# Side chains at the interface of a DUF2293 minibinder

The starting design is an 81-residue minibinder that lays two helices against a mostly helical surface of its target, a DUF2293 domain-containing protein from Hyphomicrobiales.

Target sequence: MPRTPRKERISRYSHAVVCQHVRKKHPGCPDFAVERIAAEIAGREWKGATLGRAVGIVMQSTLRHLMTEYETLLLHGIDREDARRRVQPKIEAMLAVWKRPPVSAGVVSR

Starting binder: GLTYEELILLIAQILLKLIAQDLAVLEKRPITPAEMSRLDFRVGMARRYPTTPETIAEFKKLYARYKKVRSKFKREHGREQ

The binder's first helix, from Tyr4 to Leu18, runs past target Val103, Val97 and Met94 toward Met67. Its second helix, from Arg38 to Tyr49, covers target Leu66, Met67, Phe32, Pro30 and Trp98. All structures and binding effects here are computed, not measured in a laboratory. Each trial is compared with the working design, meaning the best one so far.

## The second helix and the N-terminal end

Trial 1 puts tyrosine in place of binder Arg42, and the predicted effect is much weaker binding. Arginine hydrogen-bonds to the backbone of target Leu66 and Thr68. Tyrosine keeps the Leu66 bond and leans on Met67, but the Thr68 bond goes, as does the salt bridge from binder Arg38 to target Glu71. A rigid ring probably suits this backbone less well than a flexible, charged donor.

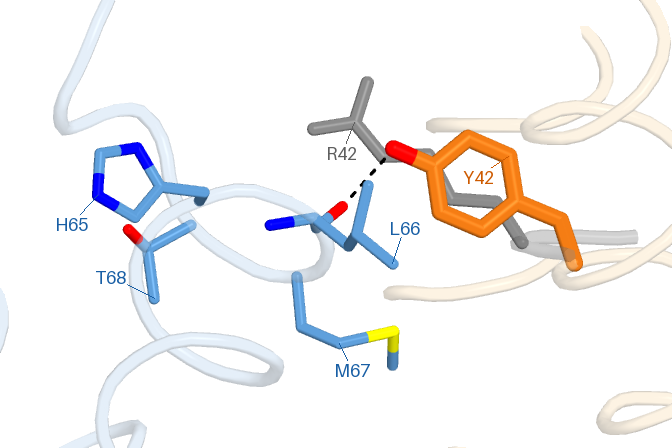
Tyrosine in place of Arg42 near target Leu66 and Thr68, with the old side chain gray, the new one orange and target residues blue. Throughout, dashed lines are the polar contacts of just the one model drawn; the text goes by what most predictions agree on, which may be fewer bonds.

As for trial 2, with leucine in place of Tyr4 and lysine in place of Arg38, the binder is predicted to hold about as tightly as the working design. Leucine trades target Val103 for Val97 and stays against Arg100. Lysine keeps the positive charge, the packing on target Leu66 and the salt bridge to Glu71, which may explain the tolerance.

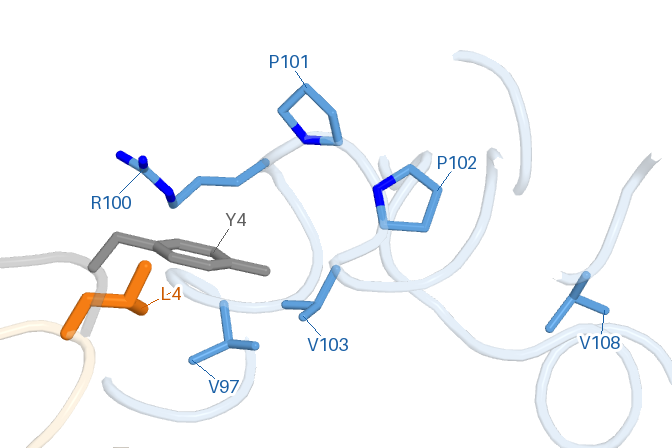
Leucine in place of Tyr4, beside target Val97, Arg100 and Val103.

Put only leucine in place of Tyr4, as trial 3 does, and modelled binding ends up about the same. The trade of target Val103 for Val97 recurs, suggesting that either hydrophobic side chain can cover this edge. The starting sequence remains the working design.

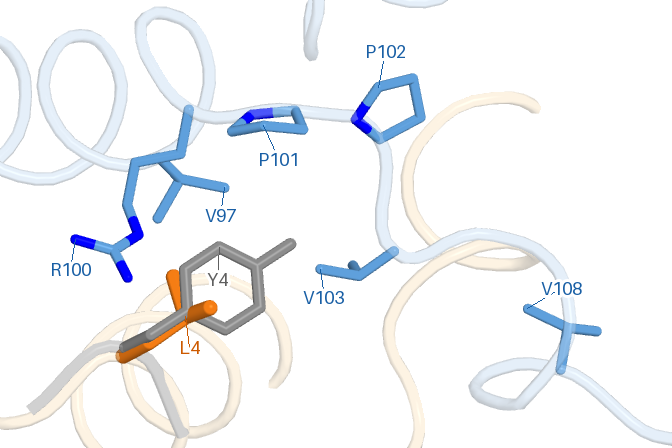
Leucine alone in place of Tyr4, with target Val97 and the Arg100 to Val103 stretch.

In trial 4, the expected effect of methionine in place of Phe41 is weaker binding. The binder's ring sits among target Phe32, Ala33, Arg36, Leu66 and Met67. Methionine no longer reaches Ala33 or Met67, so a slender chain seems to fill this space less fully than a flat ring.

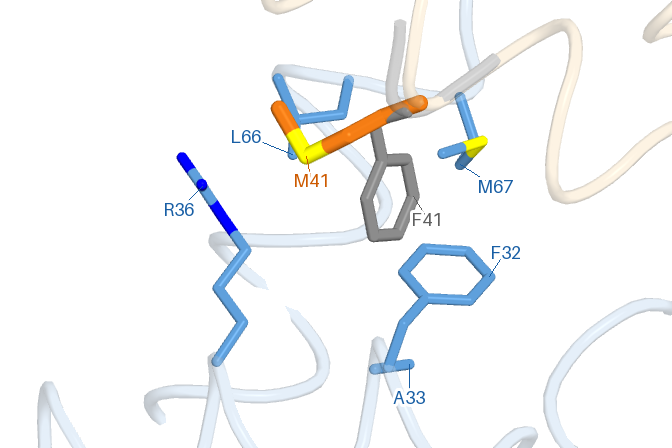
Methionine in place of Phe41, among target Phe32, Ala33, Arg36, Leu66 and Met67.

With isoleucine in place of Leu10 and glutamate in place of Ser37, the trial 5 binder is predicted to bind much like the working design. Leu10 only grazes target Ala93, and isoleucine makes no lasting contact. Glutamate turns a marginal touch on target Arg36 into a salt bridge, whose benefit may be offset by the cost of shedding water. Neither mutation is kept.

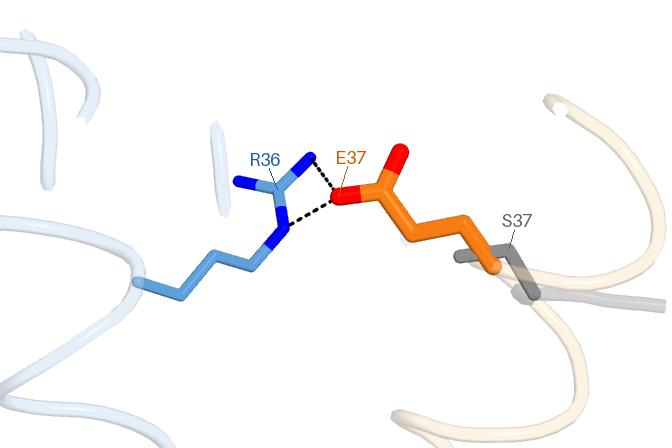
Glutamate in place of Ser37, next to target Arg36.

Put alanine in place of Arg42 for trial 6, and the model gives a much weaker binder. A methyl group cannot hydrogen-bond to the backbone of target Leu66 or Thr68, and it merely brushes Met67. Binder Arg38 picks up backbone bonds to target His65 and Thr68 while losing its bridge to Glu71, which apparently fails to compensate.

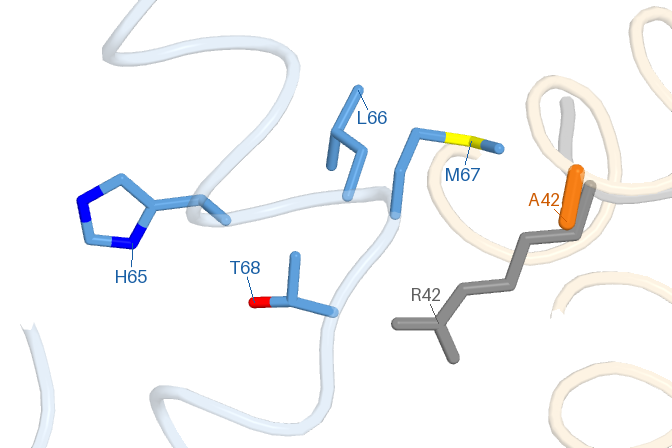
Alanine in place of Arg42, alongside target His65 to Thr68.

Trial 7 combines leucine in place of Tyr4 with isoleucine in place of Phe41, and the computed effect is much weaker binding. Isoleucine holds on to target Arg36 and Leu66 but loses Phe32, Ala33 and Met67. The leucine sits as it does in trial 3, where it is neutral alone, so the short, branched isoleucine is the likely cause.

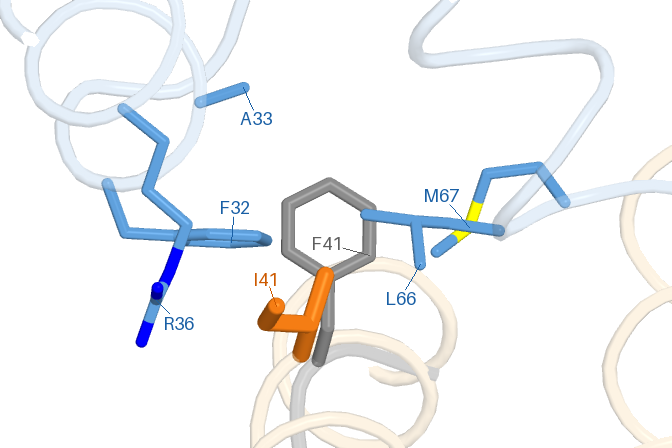
Isoleucine in place of Phe41, with target Phe32, Ala33, Arg36, Leu66 and Met67.

## Around target Met67 and Pro30

For trial 8, tryptophan in place of Leu18 and leucine in place of Arg48, the prediction is a much looser hold. Tryptophan stays on target Met67 and Thr68 but leaves Glu69, and binder Ile14 comes off target Lys90. The new leucine still meets target Pro30. The bulky indole may disturb the first helix's fit, but neither mutation is tested alone.

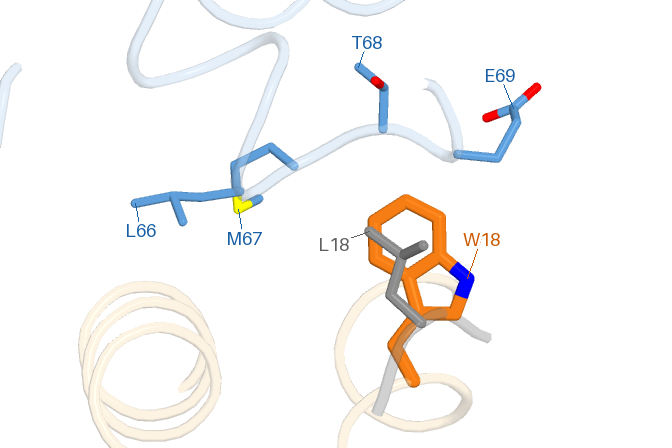
Tryptophan in place of Leu18, near target Met67, Thr68 and Glu69.

Give the binder alanine in place of Ile14 and tryptophan in place of Phe41, and trial 9 comes out with weaker predicted binding. Alanine keeps target Lys90 but loses Met94, while tryptophan touches the same residues as phenylalanine. New polar links from binder Lys17 and Gln21 to target Glu69 do not rescue the pair. Lost packing, an oversized ring or both could be responsible.

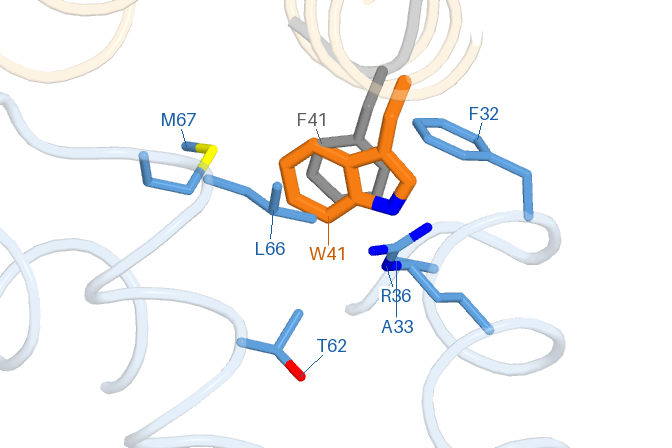
Tryptophan in place of Phe41, among target Phe32, Arg36, Thr62, Leu66 and Met67.

The predicted effect of asparagine in place of Met45, trial 10, is that binding gets much weaker. The binder's methionine reaches into a nonpolar cluster of target Pro30, Phe32, Met67 and Trp98. Asparagine falls short of Pro30 and Trp98, and probably also pays for placing a polar amide in greasy surroundings.

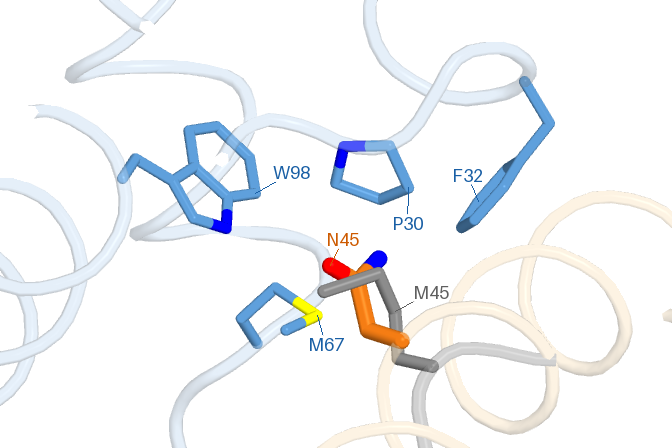
Asparagine in place of Met45, facing target Pro30, Phe32, Met67 and Trp98.

With valine in place of Phe41 and asparagine in place of Arg42, the trial 11 binder is expected to bind far more loosely. It cannot be placed reliably on the target, so there are no new contacts to interpret. Removing both the ring and its backbone-binding neighbor plausibly leaves the second helix poorly anchored.

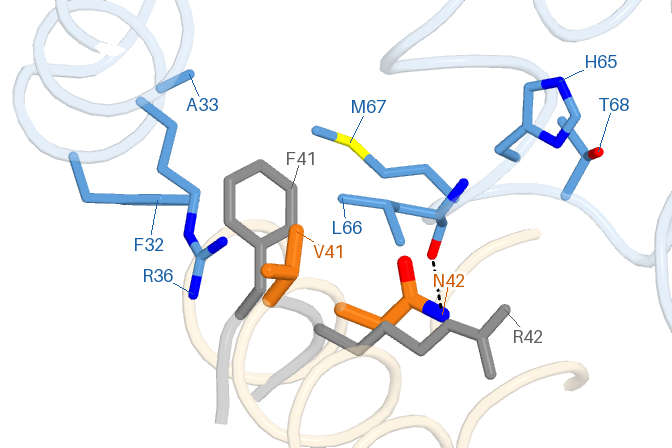
Valine in place of Phe41 and asparagine in place of Arg42, with target Phe32, Arg36 and His65 to Thr68.

Use tryptophan in place of Tyr4 and proline in place of Arg48, as in trial 12, and the binder ends up weaker in the model. Tryptophan adds target Val97 while keeping Arg100 and Val103, whereas proline hardly reaches target Pro30. Proline tends to disrupt helices, which makes it a suspect, though the two effects cannot be separated.

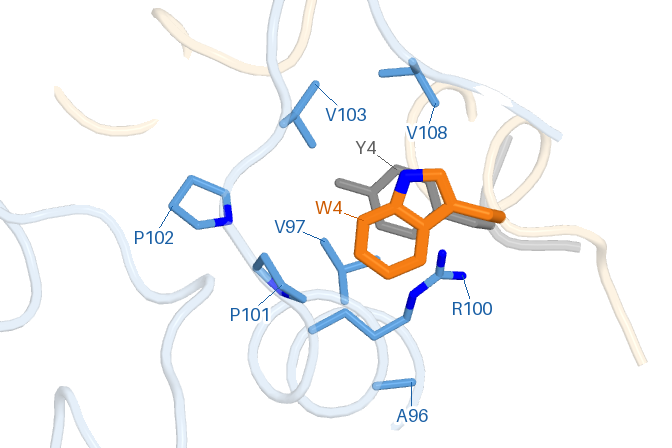
Tryptophan in place of Tyr4, beside target Val97, Arg100 and Val103.

In trial 13, the computed effect of glutamine in place of Leu18 and leucine in place of Arg48 is weaker binding. Glutamine loses target Met67 and only skims Thr68 and Glu69, while the new leucine retains target Pro30. Trial 8 shares that leucine and fares worse, so in this background glutamine appears less costly than tryptophan.

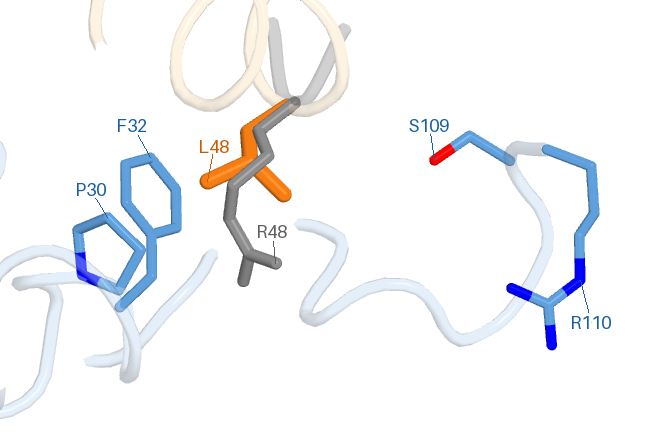
Leucine in place of Arg48, near target Pro30 and Phe32.

As for tyrosine in place of Leu18 with alanine in place of Arg48, trial 14 is predicted to bind about like the working design. Tyrosine gives up target Met67 but rests on Thr68 and hydrogen-bonds to Glu69 and Lys90, perhaps repaying the lost packing. Even alanine reaches target Pro30. The working design is still the starting sequence.

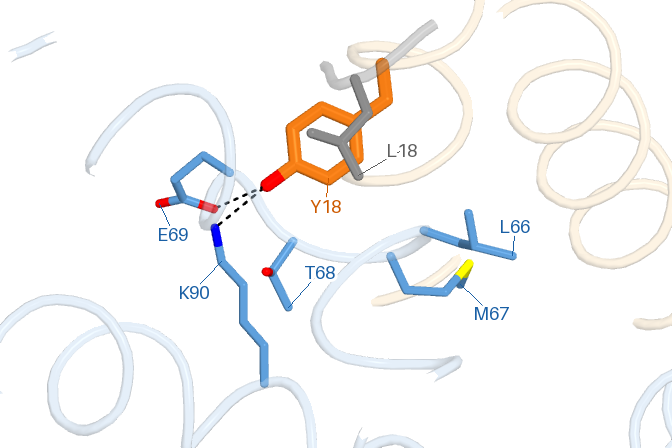
Tyrosine in place of Leu18, with target Thr68, Glu69 and Lys90.

## Along the target helix from Lys90 to Val97

Put methionine in place of Ile11 and alanine in place of Pro50, and trial 15 yields a stronger predicted binder. Methionine lies on target Met94 and Val97, just as isoleucine does, and binder loop position 50 has no stable target contact either way. Elsewhere, binder Gln21 gains a hydrogen bond to target Thr72, and binder Arg42 gains one to the backbone of target His65. Flexible methionine may seat the helix better, or alanine may relax the loop. Both mutations enter the working design.

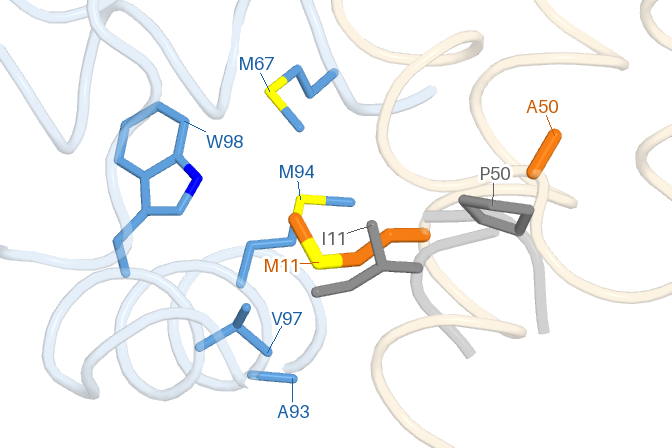
Methionine in place of Ile11 and alanine in place of Pro50, with target Met94, Val97 and Trp98.

The expected effect of tryptophan in place of Ile14, trial 16, is weaker binding. In the updated working design, isoleucine packs only against target Lys90. Tryptophan adds target Met94, but the bond from binder Gln21 to target Thr72 disappears. The large ring may be nudging the helix out of position, and it is not kept.

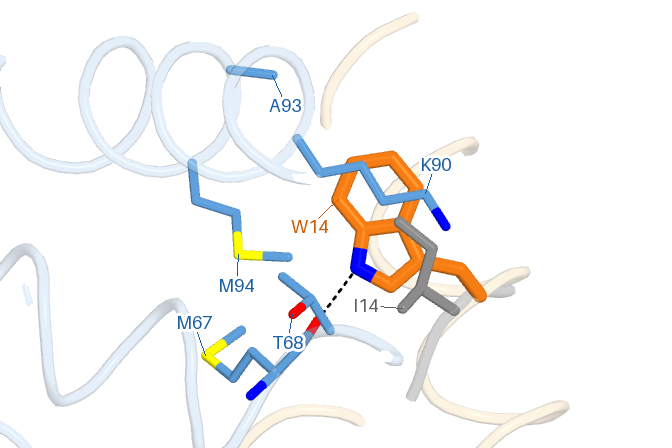
Tryptophan in place of Ile14, next to target Lys90 and Met94.

With lysine in place of Leu7, the trial 17 binder is predicted to hold the target more tightly. Lysine keeps leucine's contacts with target Ala93 and Val97 and extends to Ala96. No salt bridge appears, so the gain may come from its long hydrocarbon stem covering these small residues while the charged tip stays in water. Lys7 joins the working design.

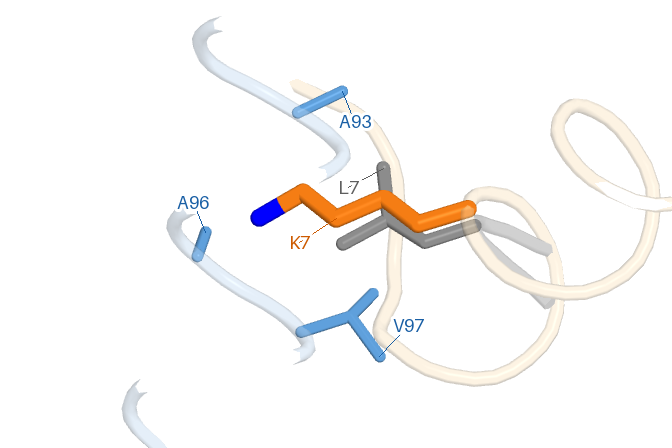
Lysine in place of Leu7, along target Ala93, Ala96 and Val97.

## The periphery

Put proline in place of Glu80 for trial 18, and computed binding ends up about where it was. Neither residue makes a lasting target contact from this loop at the binder's tail, which fits the result. Glu80 stays.

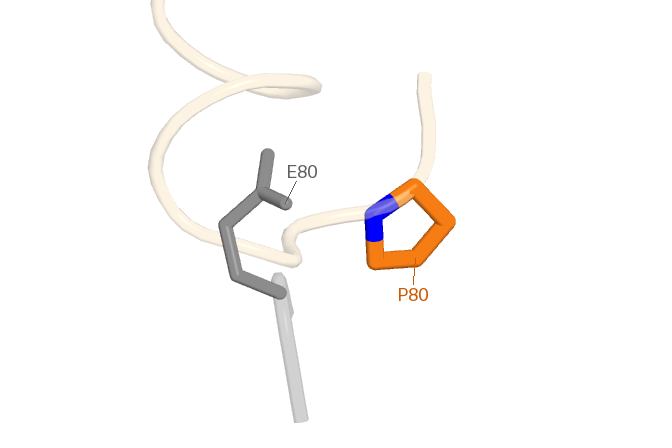
Proline in place of Glu80, with the old binder laid onto the new pose and no target residue close enough to draw.

In trial 19, the predicted effect of isoleucine in place of Gln21 is neither stronger nor weaker binding. The hydrogen bond to target Thr72 goes, and isoleucine finds no steady partner. That bond therefore seems to matter little and is unlikely to explain trials 15 or 16 by itself. Binder Gln21 stays.

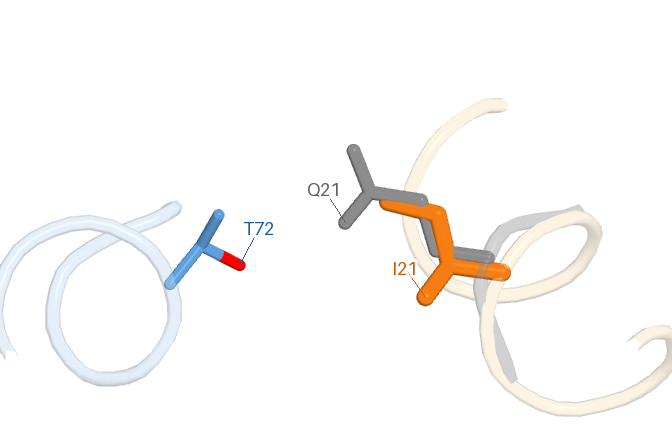
Isoleucine in place of Gln21, near target Thr72.

## The interface as a whole

The best design overall comes from trial 17 and carries lysine in place of Leu7, methionine in place of Ile11 and alanine in place of Pro50. It is predicted to bind much more strongly than the start, with a confidently modelled interface.

Final binder: GLTYEEKILLMAQILLKLIAQDLAVLEKRPITPAEMSRLDFRVGMARRYATTPETIAEFKKLYARYKKVRSKFKREHGREQ

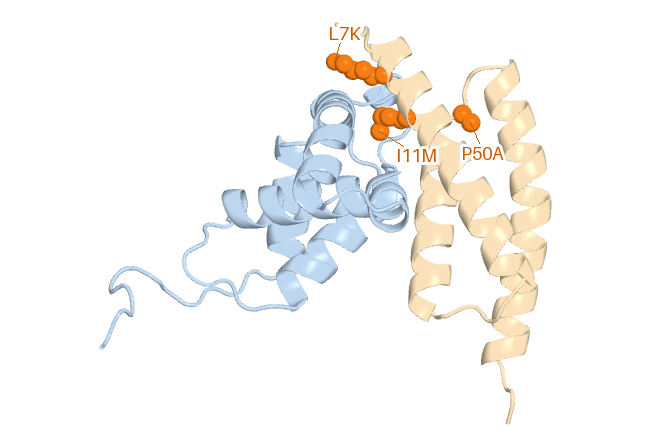
The whole final complex, target pale blue and binder pale orange, with the side chains that differ from the start as orange spheres.

On the binder's second helix, the predictions favor phenylalanine at 41 between target Phe32 and Leu66, arginine at 42 to bond with the target backbone around Leu66, and a long nonpolar methionine at 45 reaching target Pro30 and Trp98. On the first helix, they favor lysine at 7 and methionine at 11 over target Val97, the methionine tested only alongside alanine at 50. Medium-sized hydrophobic residues serve well at 14 and 18, although tyrosine at 18 is tolerated together with alanine at 48.

Binder positions 4, 10, 21, 37, 38 and 80 show some freedom, and an extra salt bridge or hydrogen bond at the rim does not guarantee a gain. The predictions argue against nonaromatic replacements at 41, giving up arginine at 42, a short polar residue at 45 and tryptophan at 14. On the less direct evidence of paired mutations, they also discourage tryptophan or glutamine at 18 and proline at 48.